Q: How can a small binder cover exposed hydrophobic side chains while also satisfying the polar groups among them? That is the problem at this site on a bacterial Ubiquitin Mut7-C domain-containing protein.

The target: MALPKKSQRTQSMIVEIKISFPLRQYIPSSVRRLEGGKWDIPKGTKVLKMVEMLGLTEEKSKSLLLLVNGHHVDRERVLDDGDCLHVFPLISGG

The starting 65-residue minibinder: PREAMTEEDVRTDYPGYLYYKRQGEAAGLAFMRTIVRESPEFVRVVAAMEGPEARELRRVLRELQ

The predicted pose of the binder on its target:
């Protein structure tokens, strides 16, 4: 096995992130754009952490609909390699 | 900088519409109203798309008018 620079390195995984178009305006320009909507992230990453990494505030995250592989999940869901996370506006009435 | 909306972006939002529509037609319409309000170009992109999903979305968008 090649020895990467492993000081503090965790195992990683690939997830897809699909963000509803209106929400993309809230993502900071400093967030790196993923090729094909894919992210290389640490194993054990929760949905809440992904939302935070996208620059969506904790308070704003309460107004999101989060689907993993088409199923509604809460923010504590731990993502698995190959998961697809959709982020939509939560419709709470007009 | 914000990118122009594409057909892929519409396809990304379609599952959100379906999720809410299963809860009731009003919820599906409210989702679409939100998308259009925040991204008016959605209407133009859907107008140019082909297929049954685009046809359904165009019907829904007419209902919002």
């Amino acid at each position: 096995m090649a020895l990467p620079k492993k000081s503090q390195r965790t195992q990683s995984m690939i997830v897809e992130i699909k963000i509803s178009f209106p929400l993309r305006q809230y993502i900071p320009s400093s967030v790196r754009r993923l090729e094909g909507g894919k992210w290389d992230i640490p194993k054990g990453t929760k949905v809440l952490k992904m939302v935070e990494m996208l620059g969506l505030t904790e308070e704003k995250s309460k107004s999101l609909l989060l689907l993993v592989n088409g199923h509604h999940v809460d923010r504590e869901r731990v993502l698995d390699d190959g998961d697809c996370l959709h982020v939509f506006p939560l419709i709470s009435g007009g | 900088p914000r990118e122009a909306m594409t057909e892929e972006d519409v396809r990304t939002d379609y599952p959100g519409y379906l999720y809410y529509k299963r809860q009731g037609e009003a919820a599906g319409l409210a989702f679409m109203r939100t998308i259009v309000r925040e991204s008016p170009e959605f209407v133009r992109v859907v107008a140019a798309m082909e297929g049954p999903e685009a046809r359904e979305l165009r019907r829904v968008l007419r209902e919002l008018q």

A: It has to match both shape and chemistry. All structures and binding effects here come from computation, not experiment. Each candidate applies edits to the parent, meaning the best binder so far.

Q: Binder Asp13 hydrogen-bonds to target Ser20 and the Phe21 backbone, while binder Glu38 rests against target Pro22. Would the binder bind better or worse after p.Asp13Gln and p.Glu38Asp?

A: Neither, predicted binding is similar, so the parent stays. Gln13 keeps only the Ser20 bond, and Asp38 still reaches Pro22. Contacts gained elsewhere, including a salt bridge from binder Glu8 to target Lys18, may offset the loss.

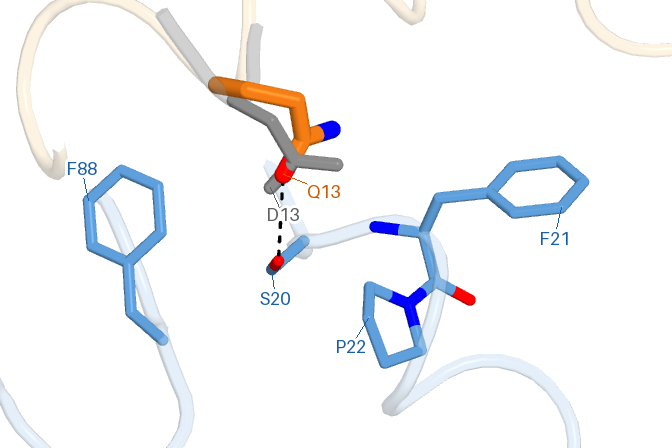
The p.Asp13Gln edit, with the old side chain gray, the new one orange, and target Ser20, Phe21, Pro22 and Phe88 blue. In every panel, a dashed line is a polar contact in that particular model; the description keeps to bonds found in a majority of the models.

Q: Binder Ala4, in a loop, grazes target Phe21, and Phe31, in the binder's second helix, lies against target Phe88 and Ile91. Does p.Ala4Gln with p.Phe31Ala strengthen the hold?

A: No, predicted binding gets weaker. Gln4 remains peripheral, while Ala31 only brushes Ile91, and binder Thr34 and Ile35 each lose a contact. Removing the ring probably hollows out a hydrophobic cluster, though that edit is not isolated.

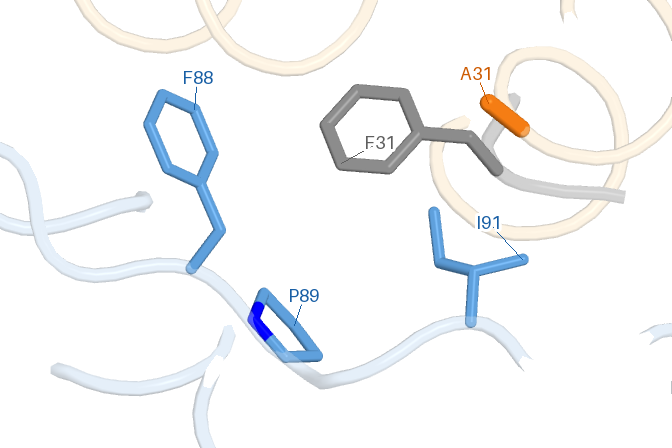
The p.Phe31Ala edit beside target Phe88, Pro89 and Ile91.

Q: Asp13 makes its hydrogen bonds from the binder's first helix, and Ile35, in the second, touches target Pro22. Could p.Asp13Leu with p.Ile35Ala give a tighter hold?

A: No, the modelled hold is far looser. Leu13 meets target Ser20 and Phe88 but cannot form those bonds, and Ala35 falls short of the target. Polar and hydrophobic losses may both contribute.

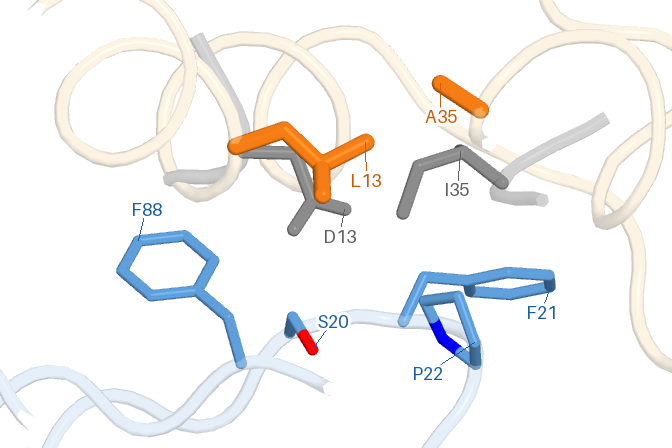
The p.Asp13Leu and p.Ile35Ala edits with target Ser20, Phe21, Pro22 and Phe88.

Q: Binder Thr12, in the first helix, leans on target Lys18. If the p.Thr12Ile candidate were made, would it lose grip?

A: No, its grip is predicted to tighten, and it becomes the parent. Ile12 still touches Lys18, which gains a salt bridge to binder Glu8. Lysine has a long hydrocarbon stem beneath its charge, and isoleucine probably suits that stem better than threonine does.

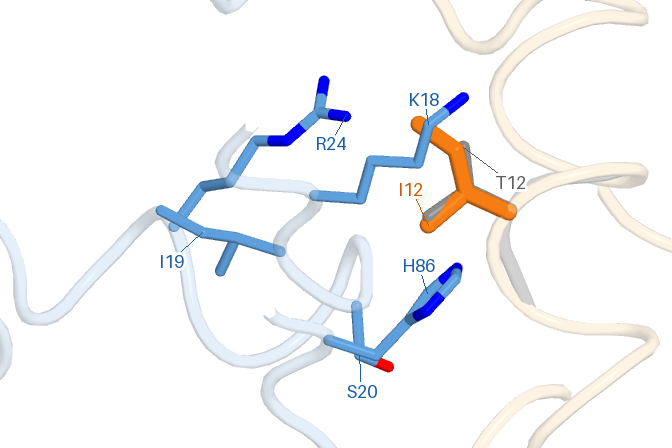
The p.Thr12Ile edit near target Lys18, Ser20 and His86.

Q: In this parent, binder Asp13 bonds only to target Ser20, and binder Arg22, further along the helix, has no stable partner. Verdict on p.Asp13Glu with p.Arg22Met?

A: Beneficial, by prediction, and both edits carry forward. Glu13 holds Ser20 and also bonds to the target's Phe21 backbone, while Met22 makes no lasting contact. Glutamate's extra reach is a plausible explanation, although this candidate cannot separate the two edits.

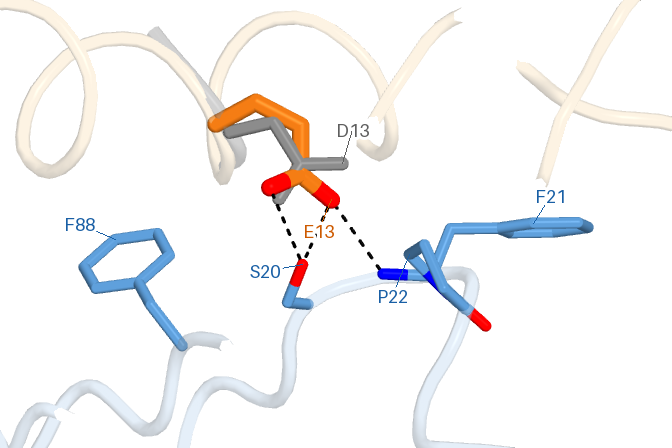
The p.Asp13Glu edit beside target Ser20 and Phe21.

Q: Binder Ile12 sits against target Lys18, next to Glu13 and its two hydrogen bonds. Would binding be better or worse after p.Ile12Trp and p.Glu13Val?

A: Far worse, the prediction suggests. The candidate cannot be placed reliably on the target, so there are no contacts to interpret. Tryptophan may crowd the site, and valine's side chain cannot hydrogen-bond.

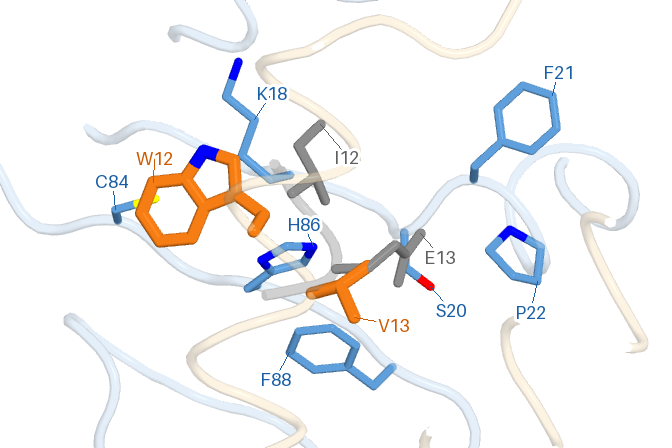
The p.Ile12Trp and p.Glu13Val edits with target Lys18, Ser20, Phe21 and His86.

Q: Binder Glu13 engages target Ser20 and Phe21, and binder Glu38 meets target Pro22. Does p.Glu13Phe with p.Glu38Asp strengthen binding?

A: No, computed binding gets much weaker. Phe13 touches all three target residues without hydrogen bonds. Asp38 keeps Pro22, but binder Tyr20, Ile35 and Ser39 each lose a contact. A ring seems a poor substitute for a carboxylate facing polar groups.

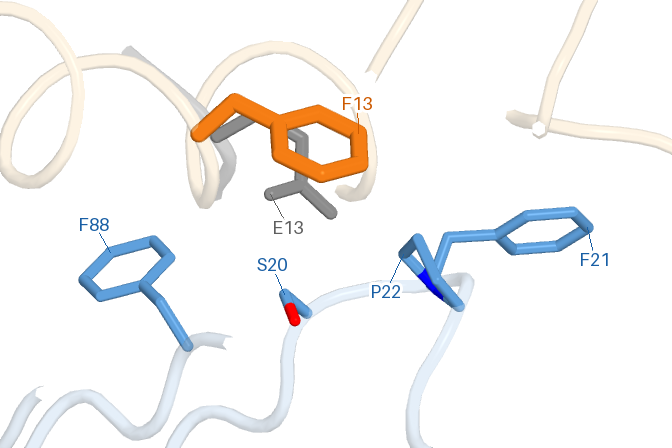
The p.Glu13Phe edit beside target Ser20, Phe21 and Pro22.

Q: Binder Pro15, in the first helix, touches target His86, and Glu38 remains against target Pro22. Could p.Pro15Tyr with p.Glu38Asp give a tighter hold?

A: Yes, a tighter predicted hold, and both edits enter the parent. Tyr15 lies against target His86 and Phe88 and hydrogen-bonds to the Gly70 backbone. Asp38 keeps Pro22 and binder Ile12 gains Phe88, though binder Tyr19 and Ser39 each shed a contact. Tyrosine plausibly helps by offering both a ring and a polar tip, but its effect is not isolated.

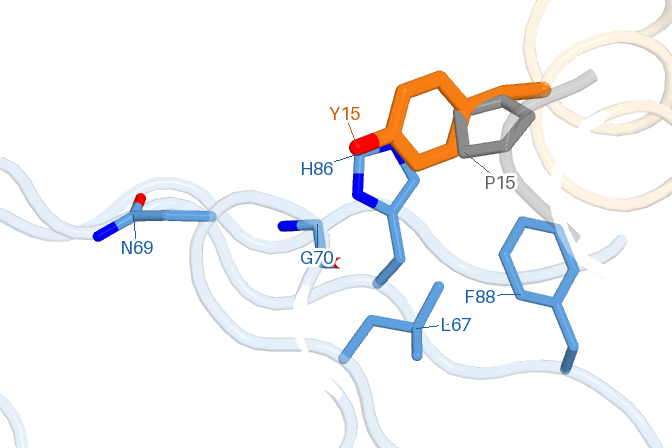
The p.Pro15Tyr edit among target Gly70, His86 and Phe88.

Q: Binder Tyr14 and Glu25, in the first and second helices, make no lasting target contact. Would a candidate with p.Tyr14Arg and p.Glu25Pro lose grip?

A: No, its expected grip stays about the same, and the parent stands. Binder Arg2 picks up target Gln25, but neither new side chain engages the target, which probably explains the tolerance.

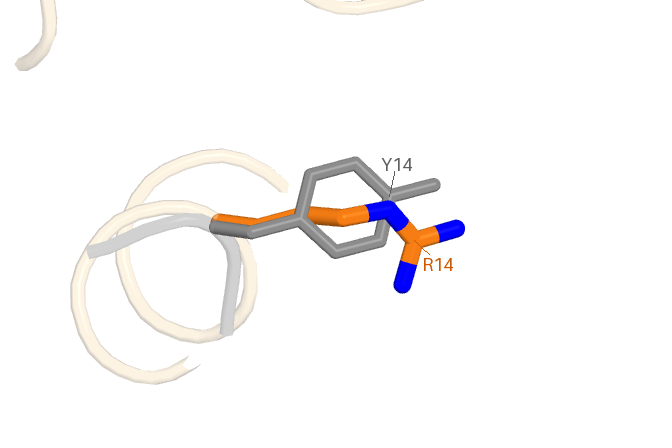
The p.Tyr14Arg edit, with no target residue near enough to draw.

Q: Binder Ile12 now spans target Lys18 and Phe88, while binder Ile35 covers target Pro22. Verdict on p.Ile12Glu with p.Ile35Phe?

A: Strongly detrimental in the model. Glu12 keeps Lys18 and hydrogen-bonds to target His86, and Phe35 reaches target Phe21 and Pro22. Yet binder positions 12 and 15 both lose Phe88. Charge beside that ring may be costly, or Phe35 may be too bulky.

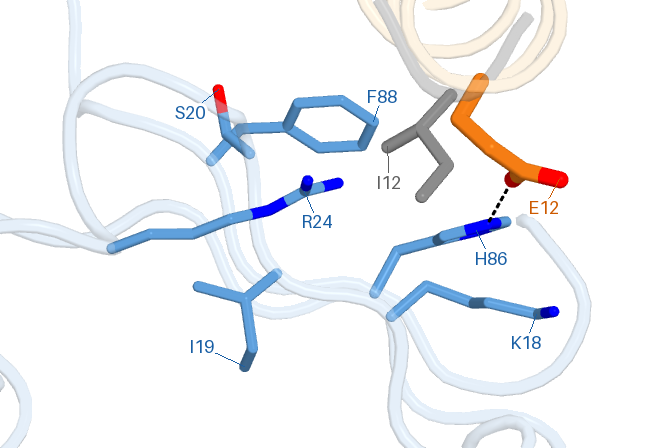
The p.Ile12Glu edit near target Lys18, His86 and Phe88.

Q: Binder Met5, in the opening loop, rests on target Phe21, whose backbone bonds to binder Glu13. Would binding be better or worse after p.Met5Phe and p.Glu13Gln?

A: Much worse, by prediction. Phe5 still touches Phe21, but Gln13 retains only the bond to target Ser20. Losing the backbone bond may hurt. However, glutamine is tolerated in the earlier candidate with Asp38, so Phe5 or the different parent may matter too.

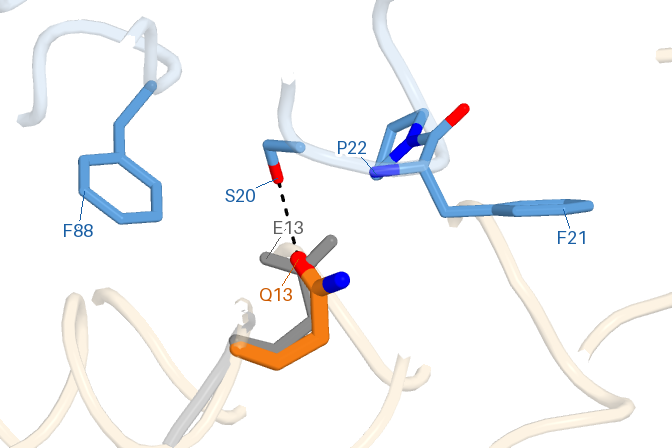
The p.Glu13Gln edit beside target Ser20 and Phe21.

Q: Binder Glu3, in that loop, only skims target Phe21, Arg24 and Arg32, and binder Asp38 touches target Pro22. Does p.Glu3Leu with p.Asp38Asn strengthen the hold?

A: No, predicted binding stays roughly where it is, and neither edit is kept. Leu3 remains marginal and Asn38 still meets Pro22, suggesting that neither charge is essential.

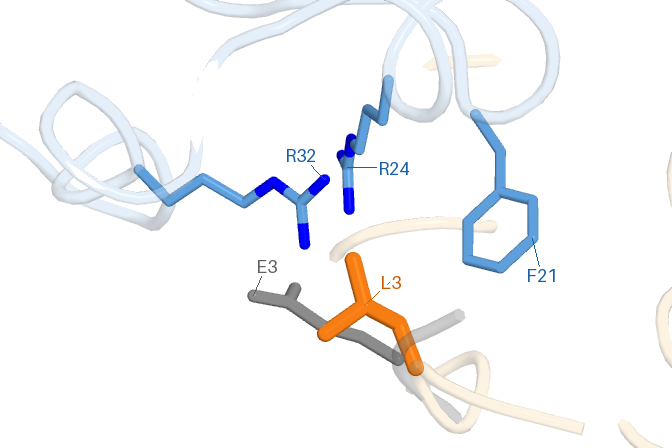
The p.Glu3Leu edit with target Phe21, Arg24 and Arg32.

Q: Binder Glu25 has no regular partner on the target. Could p.Glu25Pro alone tighten the hold?

A: No, the modelled hold stays similar, and the parent is unchanged. Pro25 also stays off the interface. Proline often disrupts helices, but this position appears to accept it.

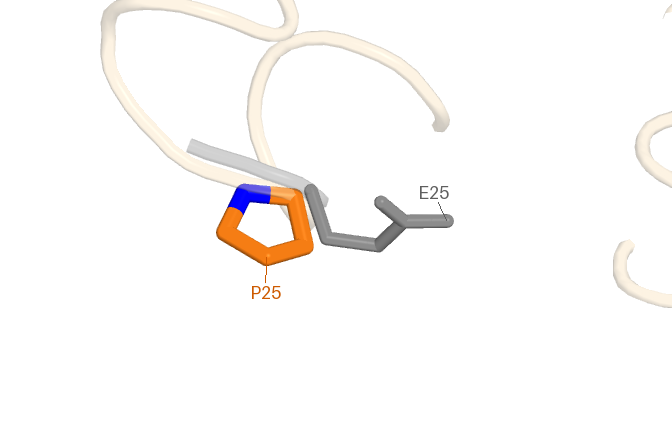
The p.Glu25Pro edit, with no target residue within drawing range.

Q: Binder Tyr15 contacts target Gly70, His86 and Phe88. One turn along, Tyr19 covers target Leu65 and Leu67. Would a candidate with p.Tyr15Gln and p.Tyr19Leu lose grip?

A: Yes, its predicted grip loosens greatly. Leu19 keeps both leucine contacts, whereas Gln15 merely grazes Phe88 and lacks the Gly70 bond. That points toward position 15, though the smaller side chain at 19 could share the cost.

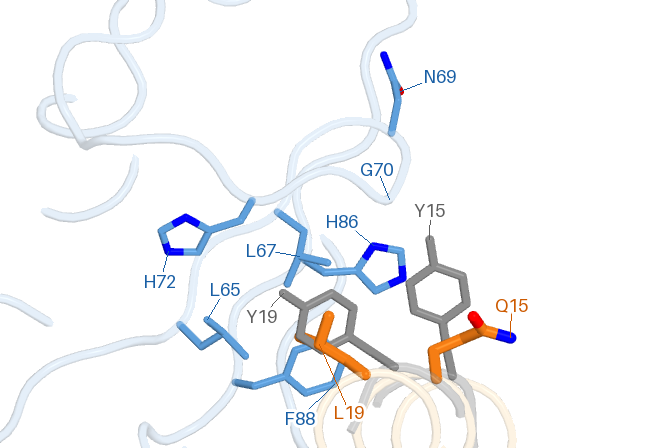
The p.Tyr15Gln and p.Tyr19Leu edits with target Leu65, Leu67, Gly70, His86 and Phe88.

Q: Binder Arg2 is a loop residue without a stable contact, and Ile12 lies against target Lys18 and Phe88. Verdict on p.Arg2Ala with p.Ile12Leu?

A: Neutral, as computed, so the parent stays. Ala2 remains uninvolved and Leu12 keeps both partners. Either medium-sized hydrophobic side chain seems to fit there.

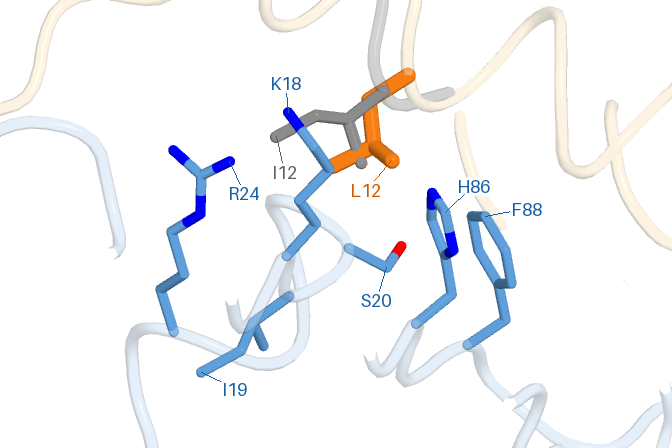
The p.Ile12Leu edit near target Lys18 and Phe88.

Q: Binder Met22 makes no persistent target contact. Would binding be better or worse after the reversal p.Met22Arg?

A: Neither, it is expected to be similar, and Met22 stays. Arg22 only brushes target Gly70. This suggests that p.Asp13Glu supplies the gain in their earlier pairing, although the parent now differs.

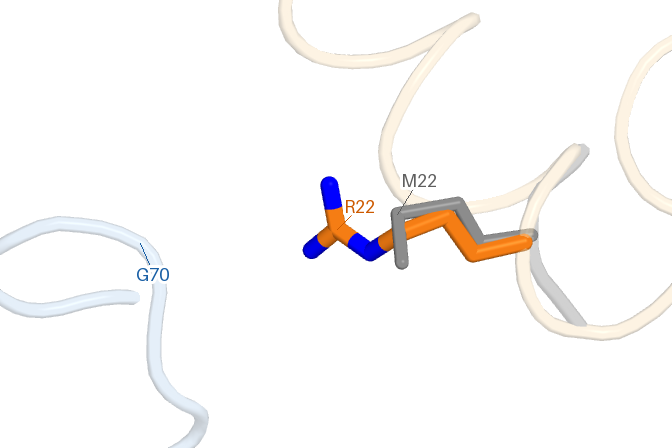
The p.Met22Arg edit near target Gly70.

Q: Binder Glu13 still bonds to target Ser20 and the Phe21 backbone. Does p.Glu13Tyr alone strengthen binding?

A: No, predicted binding gets far weaker, and no dependable bound arrangement emerges. This single edit ties the loss to position 13. Lost carboxylate bonds, added bulk or both are likely causes, but no contacts are available to confirm that.

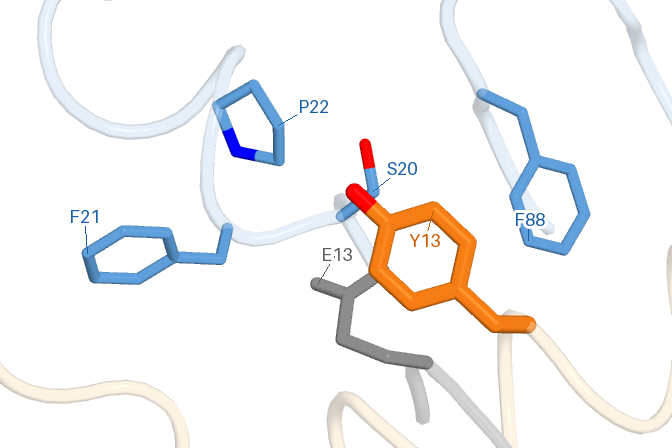
The p.Glu13Tyr edit with target Ser20, Phe21, Pro22 and Phe88.

Q: Which design comes out best overall?

A: The one carrying p.Thr12Ile, p.Asp13Glu, p.Pro15Tyr, p.Arg22Met and p.Glu38Asp. It is predicted to bind far better than the start, with a confidently modelled interface.

Its sequence: PREAMTEEDVRIEYYGYLYYKMQGEAAGLAFMRTIVRDSPEFVRVVAAMEGPEARELRRVLRELQ

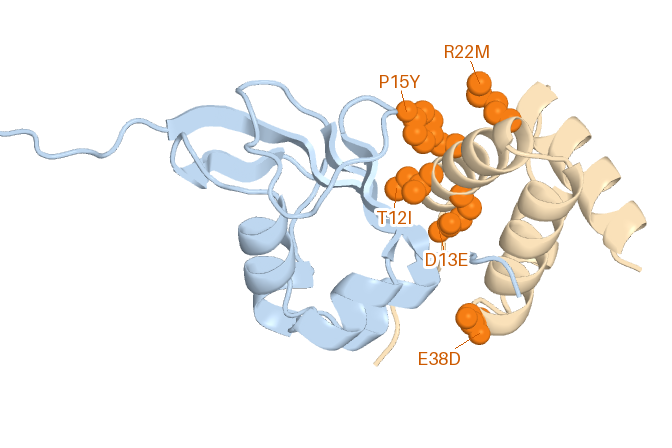
The whole final complex, target pale blue and binder pale orange, with side chains that differ from the start as orange spheres.

Q: What does this target want from a binder?

A: The predictions favor isoleucine or leucine at binder position 12, against target Lys18 and Phe88, and glutamate at 13, bonding to target Ser20 and the Phe21 backbone. At 15 they favor tyrosine, which covers target His86 and Phe88 while reaching the Gly70 backbone.

Around these, binder Tyr19, Tyr20, Phe31 and Thr34 cover the target's hydrophobic patch of Leu65, Leu67, Phe88, Pro89 and Ile91, with Tyr20 adding hydrogen bonds to the backbone. Binder Ile35 and Asp38 meet target Pro22, and asparagine also seems acceptable at 38. Binder Met5 and Asp9 rest on target Phe21, and Asp9 pairs with target Arg24. No candidate alters positions 9, 20 or 34, so their roles rest on modelled contacts alone.

The predictions disfavor aromatic or aliphatic side chains at 13. With less certainty, because the edits come in pairs, they also disfavor charge or great bulk at 12, and smaller side chains in place of Tyr15, Phe31 or Ile35. The substitutions at binder positions 2, 3, 14, 22 and 25 appear to matter little to predicted binding.